# Editing a minibinder against a fungal cyanovirin-N domain protein

Target, a cyanovirin-N domain-containing protein from Exidia glandulosa: MRIIIFMLLATGATAGSFLDNCEQTSLSLQGSTLSALCTSDNKTATIDLNDCVYNSDSYLTCGRQTAYTDTCWGCWLPDDGTLRCQCLDTAHNQVWSQSVSLDSCLIYVNGGLAC

Starting binder: SSSSSEEELVEEAIKEFMEIAKNGSIKELKSAWSMFMQKLQKAGVPDEEMEKVQDEMNKIFKEAMKKKKSQKQ

Here is the predicted structure of the unmutated complex.
């Protein structure tokens, strides 16, 4: 019985889904700062989501542009890891944002969170 | 079942939010909204209840926006 093939699947040196490396139930949002307990290093990692998410016409979108907190408020992070807010659209109406999965915006690399 | 302290926190947050809506600016109300959501989530309020809080805070917020517009007339 050979284990070598299984080890190739287990190498986690790639920039991968952050929820494969961090406990989804440990996600905590305070202001725009996300905290997560990440199992590969068994350490708490943090990142400022204003560097990772912006508001595009009420769509919370992955990327660094303007800080989403400039035009979004009432933000929270349900257990499924989707960021939800009230946001302004391009007509300046307050609407429920289209939520964004932080798993699609964040990576876990070199023992920390990045985007 | 024994989570009455969470219900008290939710009720208090909504009550305080309403006070700010009556007495404060819209900017203050936006800041308070974010602060209360984060406080309640940190206290362990379940997602289903958080969605209800969001709905209630949105109703209060929209009413406050309406009143501020009317007062400028």
């Amino acid at each position: 019985m050979r284990i070598i093939i299984f080890m190739l699947l287990a190498t986690g040196a790639t920039a991968g889904s952050f929820l494969d490396n961090c406990e989804q139930t440990s996600l905590s949002l305070q202001g725009s700062t996300l905290s997560a307990l990440c199992t590969s290093d068994n350490k708490t990692a943090t990142i400022d989501l204003n560097d990772c998410v912006y508001n595009s016409d009420s769509y919370l979108t992955c990327g660094r542009q303007t800080a989403y907190t400039d035009t979004c408020w009432g933000c929270w992070l349900p257990d499924d890891g989707t960021l939800r807010c009230q946001c302004l659209d391009t007509a300046h109406n307050q609407v429920w944002s289209q939520s964004v999965s932080l798993d699609s915006c964040l990576i876990y690399v070199n023992g920390g969170l990045a985007c | 079942s024994s989570s009455s302290s969470e219900e008290e926190l939710v009720e208090e947050a909504i009550k305080e939010f309403m006070e700010i809506a009556k007495n404060g600016s819209i900017k203050e109300l936006k800041s308070a909204w974010s602060m209360f959501m984060q406080k309640l989530q940190k206290a362990g309020v379940p997602d289903e209840e958080m969605e209800k809080v969001q709905d209630e805070m949105n109703k209060i917020f929209k009413e406050a926006m309406k009143k501020k517009k009317s007062q400028k007339q």

The site includes the target's W73–D79 loop, strand residues R84–Q86 and V95–S97, and a patch around Q30. The binder meets it with its second and third helices. All structures and outcomes here are computational estimates, and none has been measured.

Each mutant is built from and compared with the template, the best design so far. Edited residues always belong to the binder.

## Mutant 1

Q: N58, on helix 3, hydrogen-bonds to target Q94 and touches W96. What does N58K do?

A: It ranks far worse, with no reliable pose. In these surroundings, lysine may be unable to replace the short amide's contacts.

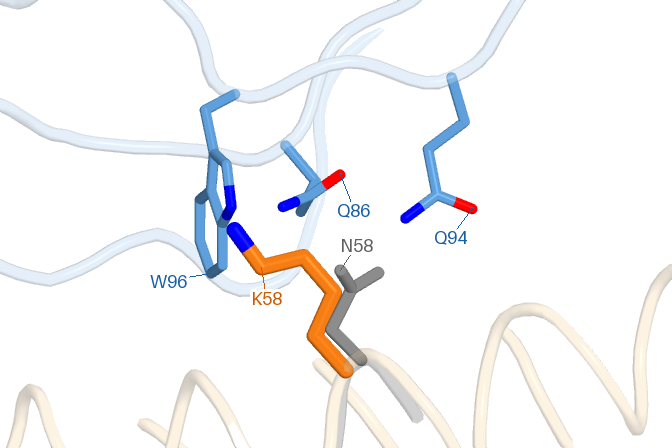
N58K overlaid on the template pose near Q86, Q94 and W96, with the old side chain gray, the new one orange and target residues blue. Here and below, any dashes link polar atoms that lie close in one sampled model; the text counts only contacts that most of the models share.

## Mutant 2

Q: K30, on helix 2, touches target W73. Q54, on helix 3, bonds to the target's G74 backbone and meets W76 and W96, while K62 has no steady partner. How do K30L, Q54L and K62H fare?

A: The mutant ranks far worse and its placement is uncertain. Leucine cannot make Q54's side-chain hydrogen bond, but any of the edits could be responsible.

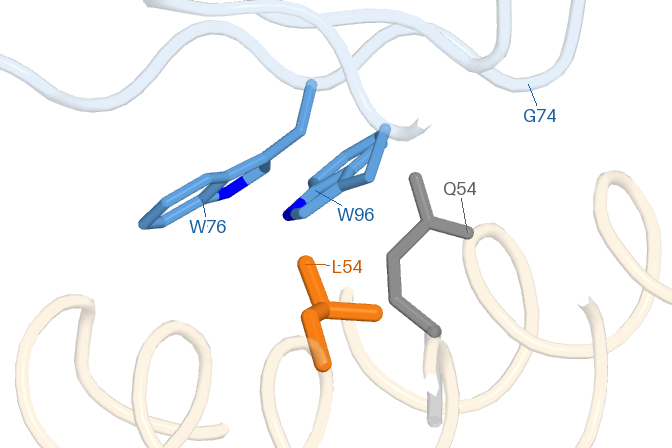
Q54L with target G74, W76 and W96.

## Mutant 3

Q: On helix 2, Q38 touches target Q30 and bonds to the G31 backbone, and Q41 bonds to the L77 backbone. M50, on helix 3, rests against target W76. What follows from Q38E, Q41M and M50L?

A: Together they rank worse, without a dependable pose. Losing the amide at 41 may contribute, though no edit is isolated.

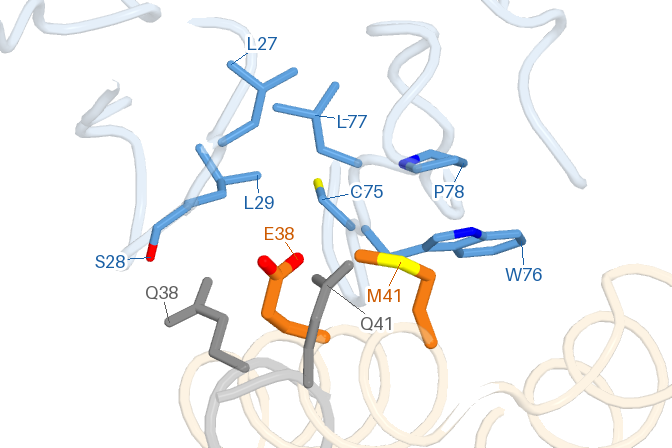
Q38E and Q41M near target L27–L29 and C75–P78.

## Mutant 4

Q: Q38 contacts target Q30 and G31. What about Q38L alone?

A: It ranks far worse, and docking is uncertain. A purely hydrocarbon side chain probably suits this polar edge poorly.

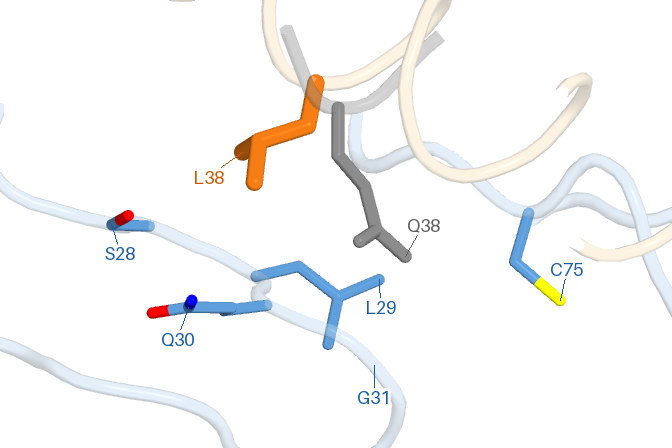
Q38L beside target S28–G31 and C75.

## Mutant 5

Q: S34 bonds to the target's G74 backbone. D47 meets target W76, P78 and D79, bonding to the D79 backbone, and F61 touches W73 and Q94. What do S34A, D47G and F61H do?

A: No trustworthy pose emerges, and the mutant ranks far worse. Two hydrogen-bonding side chains go and a ring shrinks, so the cause is unresolved.

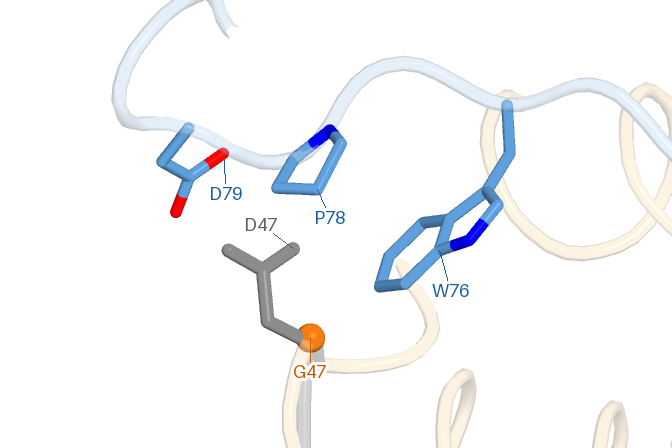
D47G overlaid on the template pose near target W76, P78 and D79.

## Mutant 6

Q: W33 lies against target W73, G74 and Q86, M50 against W76, and N58 against Q94 and W96. How do W33Y, M50H and N58L compare?

A: They rank far worse, leaving the pose unsettled. A more polar neighbor for target W76 is one possible cost among several.

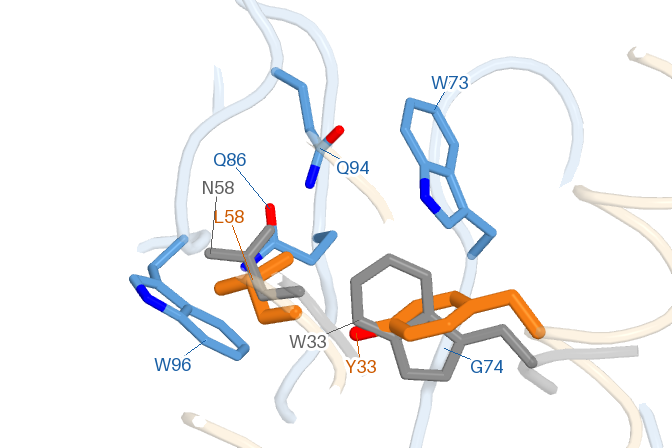
W33Y and N58L overlaid on the template pose near target W73, G74, Q86, Q94 and W96.

## Mutant 7

Q: D47 bonds to the target's D79 backbone and touches W76 and P78, but sits near D79's like charge. What does D47Y do?

A: It ranks worse. Y47 touches target W76 and hydrogen-bonds to R84, and binder K42 gains a bond to the target's L27 backbone. However, the bonds to target D79, G31 and L77 disappear, as does binder E51's contact with W76. Those losses probably outweigh any relief of repulsion.

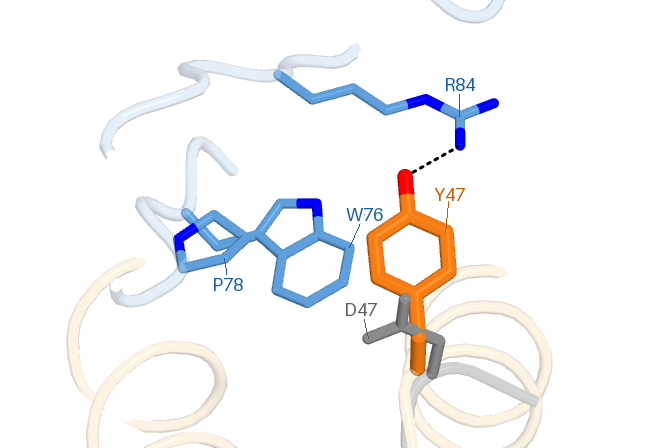
D47Y with target W76, P78 and R84, the old binder overlaid on the new pose.

## Mutant 8

Q: K30 touches target W73, D47 meets the loop at W76, P78 and D79, and M50 touches W76. What comes of K30R, D47S and M50Q?

A: The mutant ranks far worse and has no convincing pose. Weaker packing around target W76 is plausible, but the edits cannot be separated.

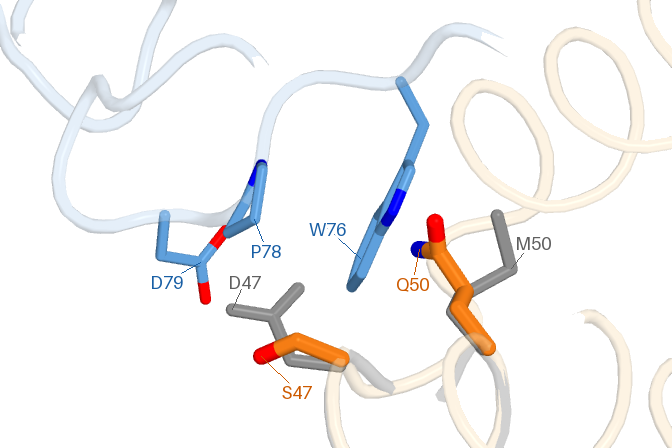
D47S and M50Q overlaid on the template pose near target W76, P78 and D79.

## Mutant 9

Q: Q38 sits against target Q30 and bonds to the G31 backbone. How does Q38K fare?

A: Far worse is where it ranks, with docking unresolved. Polarity alone seems insufficient here, and lysine's length or positive charge may be unsuitable.

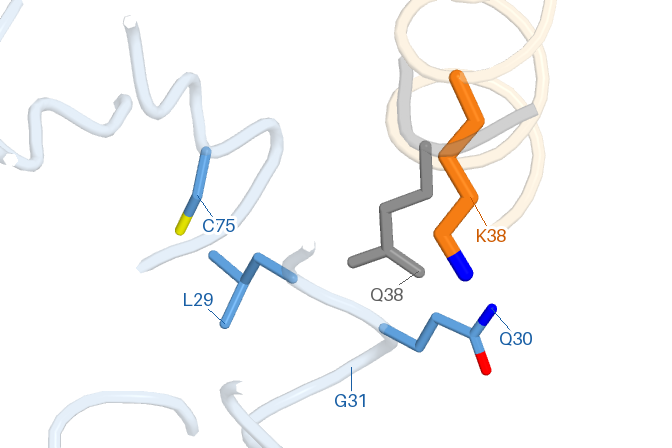
Q38K beside target L29–G31 and C75.

## Mutant 10

Q: K30 touches target W73, M57 on helix 3 has no steady partner, and N58 meets Q94 and W96. What do K30R, M57F and N58K do?

A: This mutant ranks better and becomes the template. R30 stays against target W73, K58 bonds to S97, and F57 has no steady target contact. Binder M37 gains target G74, while Q54 loses W96 and F61 loses Q94.

N58K ranked far worse alone, so its effect apparently depends on the accompanying edits. F57 might reshape the binder's own packing, but its role is not isolated.

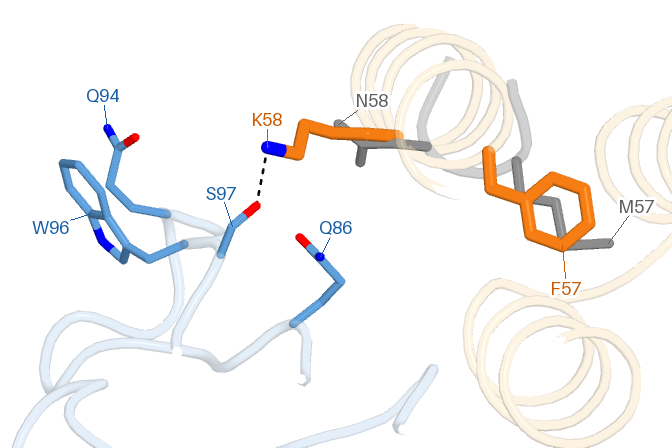
N58K and M57F with target Q86, Q94, W96 and S97.

## Mutant 11

Q: R30 touches target W73, Q38 meets L29, Q30 and G31, and Q54 bonds to the G74 backbone and touches W76. What follows from R30K, Q38E and Q54F?

A: The trio ranks better and is carried forward. K30 keeps target W73, E38 keeps only Q30, and F54 nestles against W76, C85 and Q86. Binder K58 gains target Q86, while D47 loses its packing against D79. An aromatic ring spanning loop and strand may repay the lost hydrogen bonds, though credit cannot be assigned.

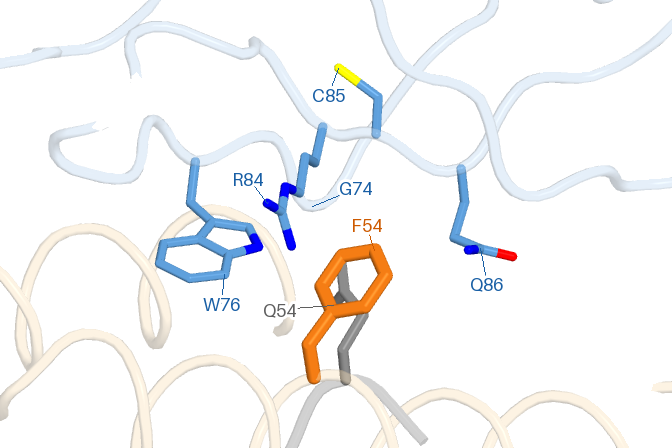
Q54F with target G74, W76 and R84–Q86.

## Mutant 12

Q: W33, on helix 2, covers target W73, G74 and Q86. What does W33G do?

A: It ranks better, giving a new template. G33 only grazes target W73 and G74, but binder F17, from helix 1, now reaches W73, and Q41 settles against W76 and L77. Although glycine usually destabilizes helices, removing the bulky ring may let the target loop sit closer.

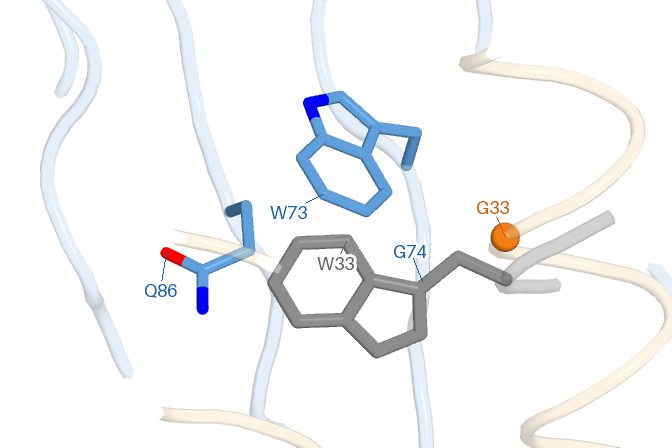
W33G with target W73, G74 and Q86.

## Mutant 13

Q: E51 touches target W76 and forms a salt bridge with R84. F54 contacts target W76, R84–Q86 and S97, and M65 meets L88 and N93. How do E51Y, F54T and M65I fare?

A: They rank far worse, with no dependable placement. Losing both the acid and the broad ring contact is a likely cause.

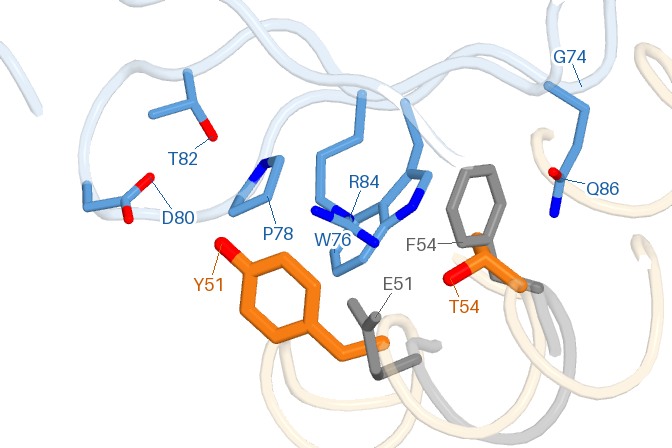
F54T and E51Y overlaid on the template pose near target W76, R84 and Q86.

## Mutant 14

Q: E38 touches target Q30, D55 has no steady partner, and F61 lies against W73 and V95. What about E38L, D55Q and F61Y?

A: The pose becomes uncertain and the mutant ranks far worse. Leucine at 38 is a suspect, given mutant 4.

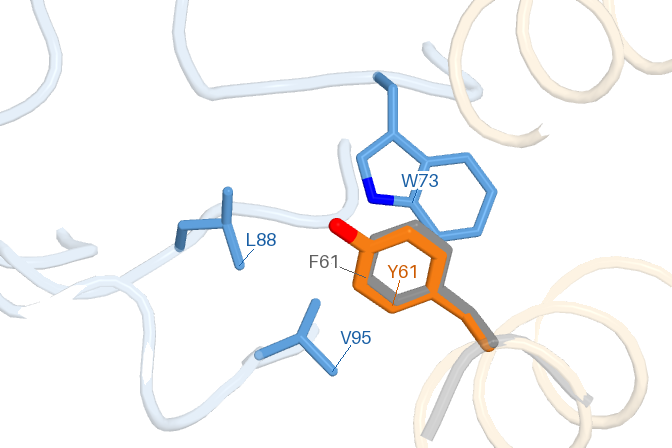
F61Y overlaid on the template pose near target W73, L88 and V95.

## Mutant 15

Q: F61 contacts target W73 and V95. What does F61Y do alone?

A: It ranks about the same, and the template stays. Y61 keeps both partners, while binder M65 loses target L88. The hydroxyl seems tolerated, so this edit alone is unlikely to explain mutant 14.

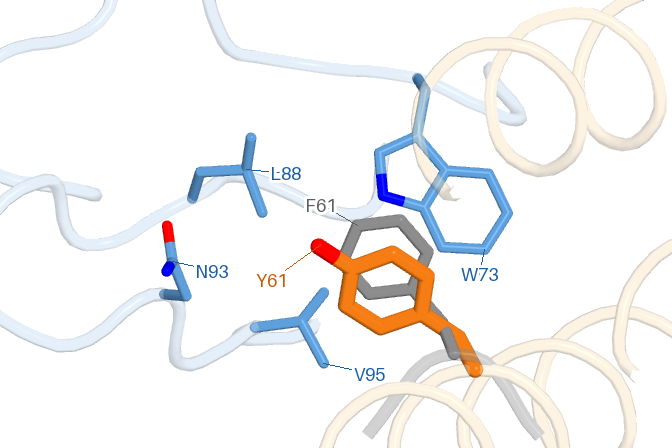
F61Y with target W73, L88, N93 and V95.

## Mutant 16

Q: K30 rests against target W73. How does K30R fare alone?

A: It ranks far worse. R30 still touches target W73, but binder K58 and K62 lose V95, and D47 loses its packing against D79. Arginine may disturb the seating of this template, although it was part of the gain in mutant 10. The local contact does not explain the drop.

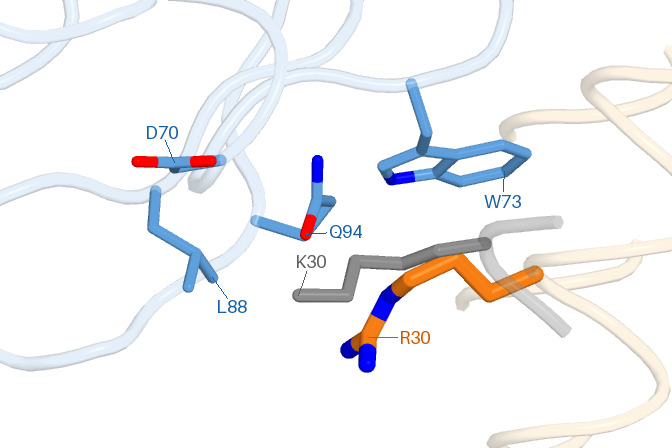
K30R with target D70, W73, L88 and Q94.

## Mutant 17

Q: E7 on helix 1 and K52 on helix 3 have no steady partners, while F61 touches target W73 and V95. What do E7Q, K52E and F61Y do?

A: The mutant ranks far worse, and the pose shifts. Y61 keeps only target W73. Binder F54 gains target G74 and W96 but loses S97 and its backbone bond to Q86, and D47 loses packing against D79. Since F61Y alone changed little, the charge edits may act indirectly, though neither has a steady target contact.

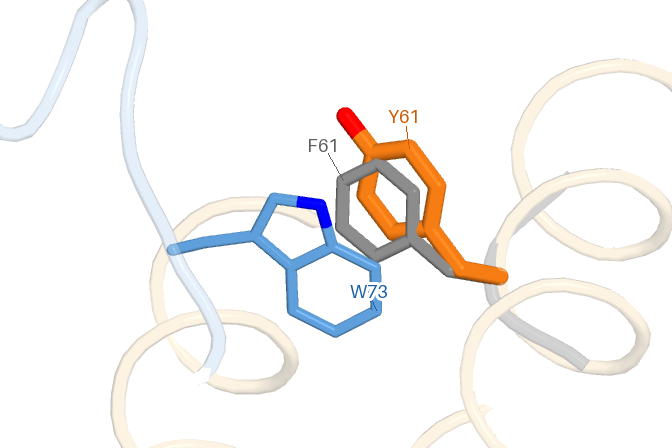
F61Y with target W73, the old binder overlaid on the new pose.

## Mutant 18

Q: D47 meets target W76, P78 and D79. K58 touches target Q86 and V95 and bonds to S97, and F61 meets W73 and V95. What comes of D47P, K58E and F61V?

A: They rank far worse, without a credible pose. Lost hydrogen bonding, a reversed charge and a missing ring could each contribute.

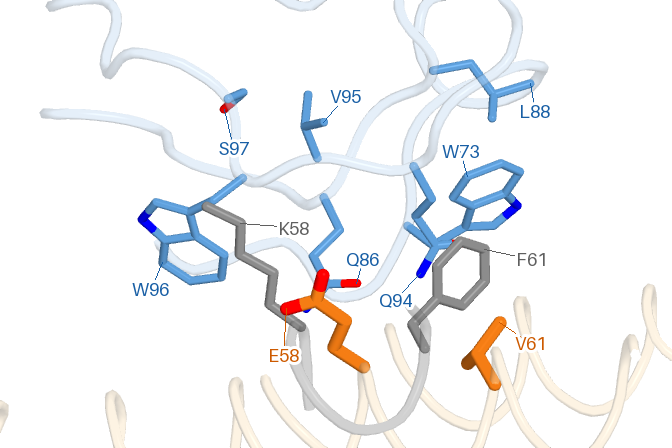
K58E and F61V near target W73, Q86, L88 and Q94–S97.

## What the target wants

The best design is mutant 12, which ranks far better than the start and has a confidently predicted interface. It carries W33G, Q38E, Q54F, M57F and N58K.

Its sequence: SSSSSEEELVEEAIKEFMEIAKNGSIKELKSAGSMFMEKLQKAGVPDEEMEKVFDEFKKIFKEAMKKKKSQKQ

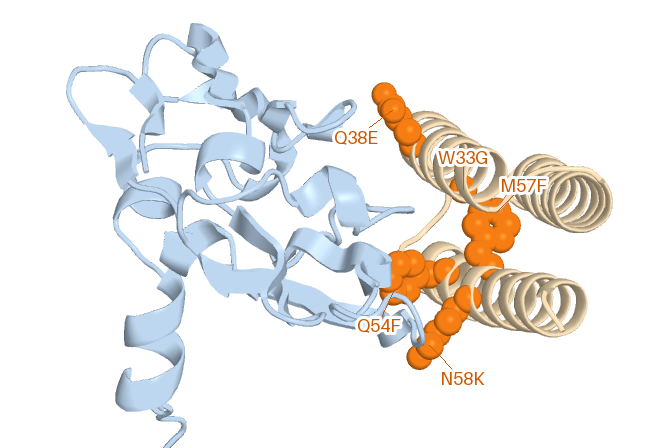
The final complex, with the target pale blue, the binder pale orange and side chains that differ from the start as orange spheres.

The predictions favor enclosing the target's two loop tryptophans. Binder F17, K30, F57 and F61 surround W73, with glycine at 33 apparently making room and tyrosine tolerated at 61. Binder M37, M50 and F54 give W76 a hydrophobic cover, and F54 also reaches the R84–Q86 strand.

Around this core, the favored design has polar anchors. Binder S34, Q41 and D47 bond to the target backbone at G74, L77 and D79, E51 pairs with target R84, and K58 bonds to target S97. Many of these positions were edited only in groups or not at all, so their individual importance is uncertain.

The predictions argue against leucine or lysine at 38, where glutamine or glutamate can serve, and against tyrosine at 47. They also disfavor arginine at 30 in the final design, and lysine at 58 without its accompanying edits.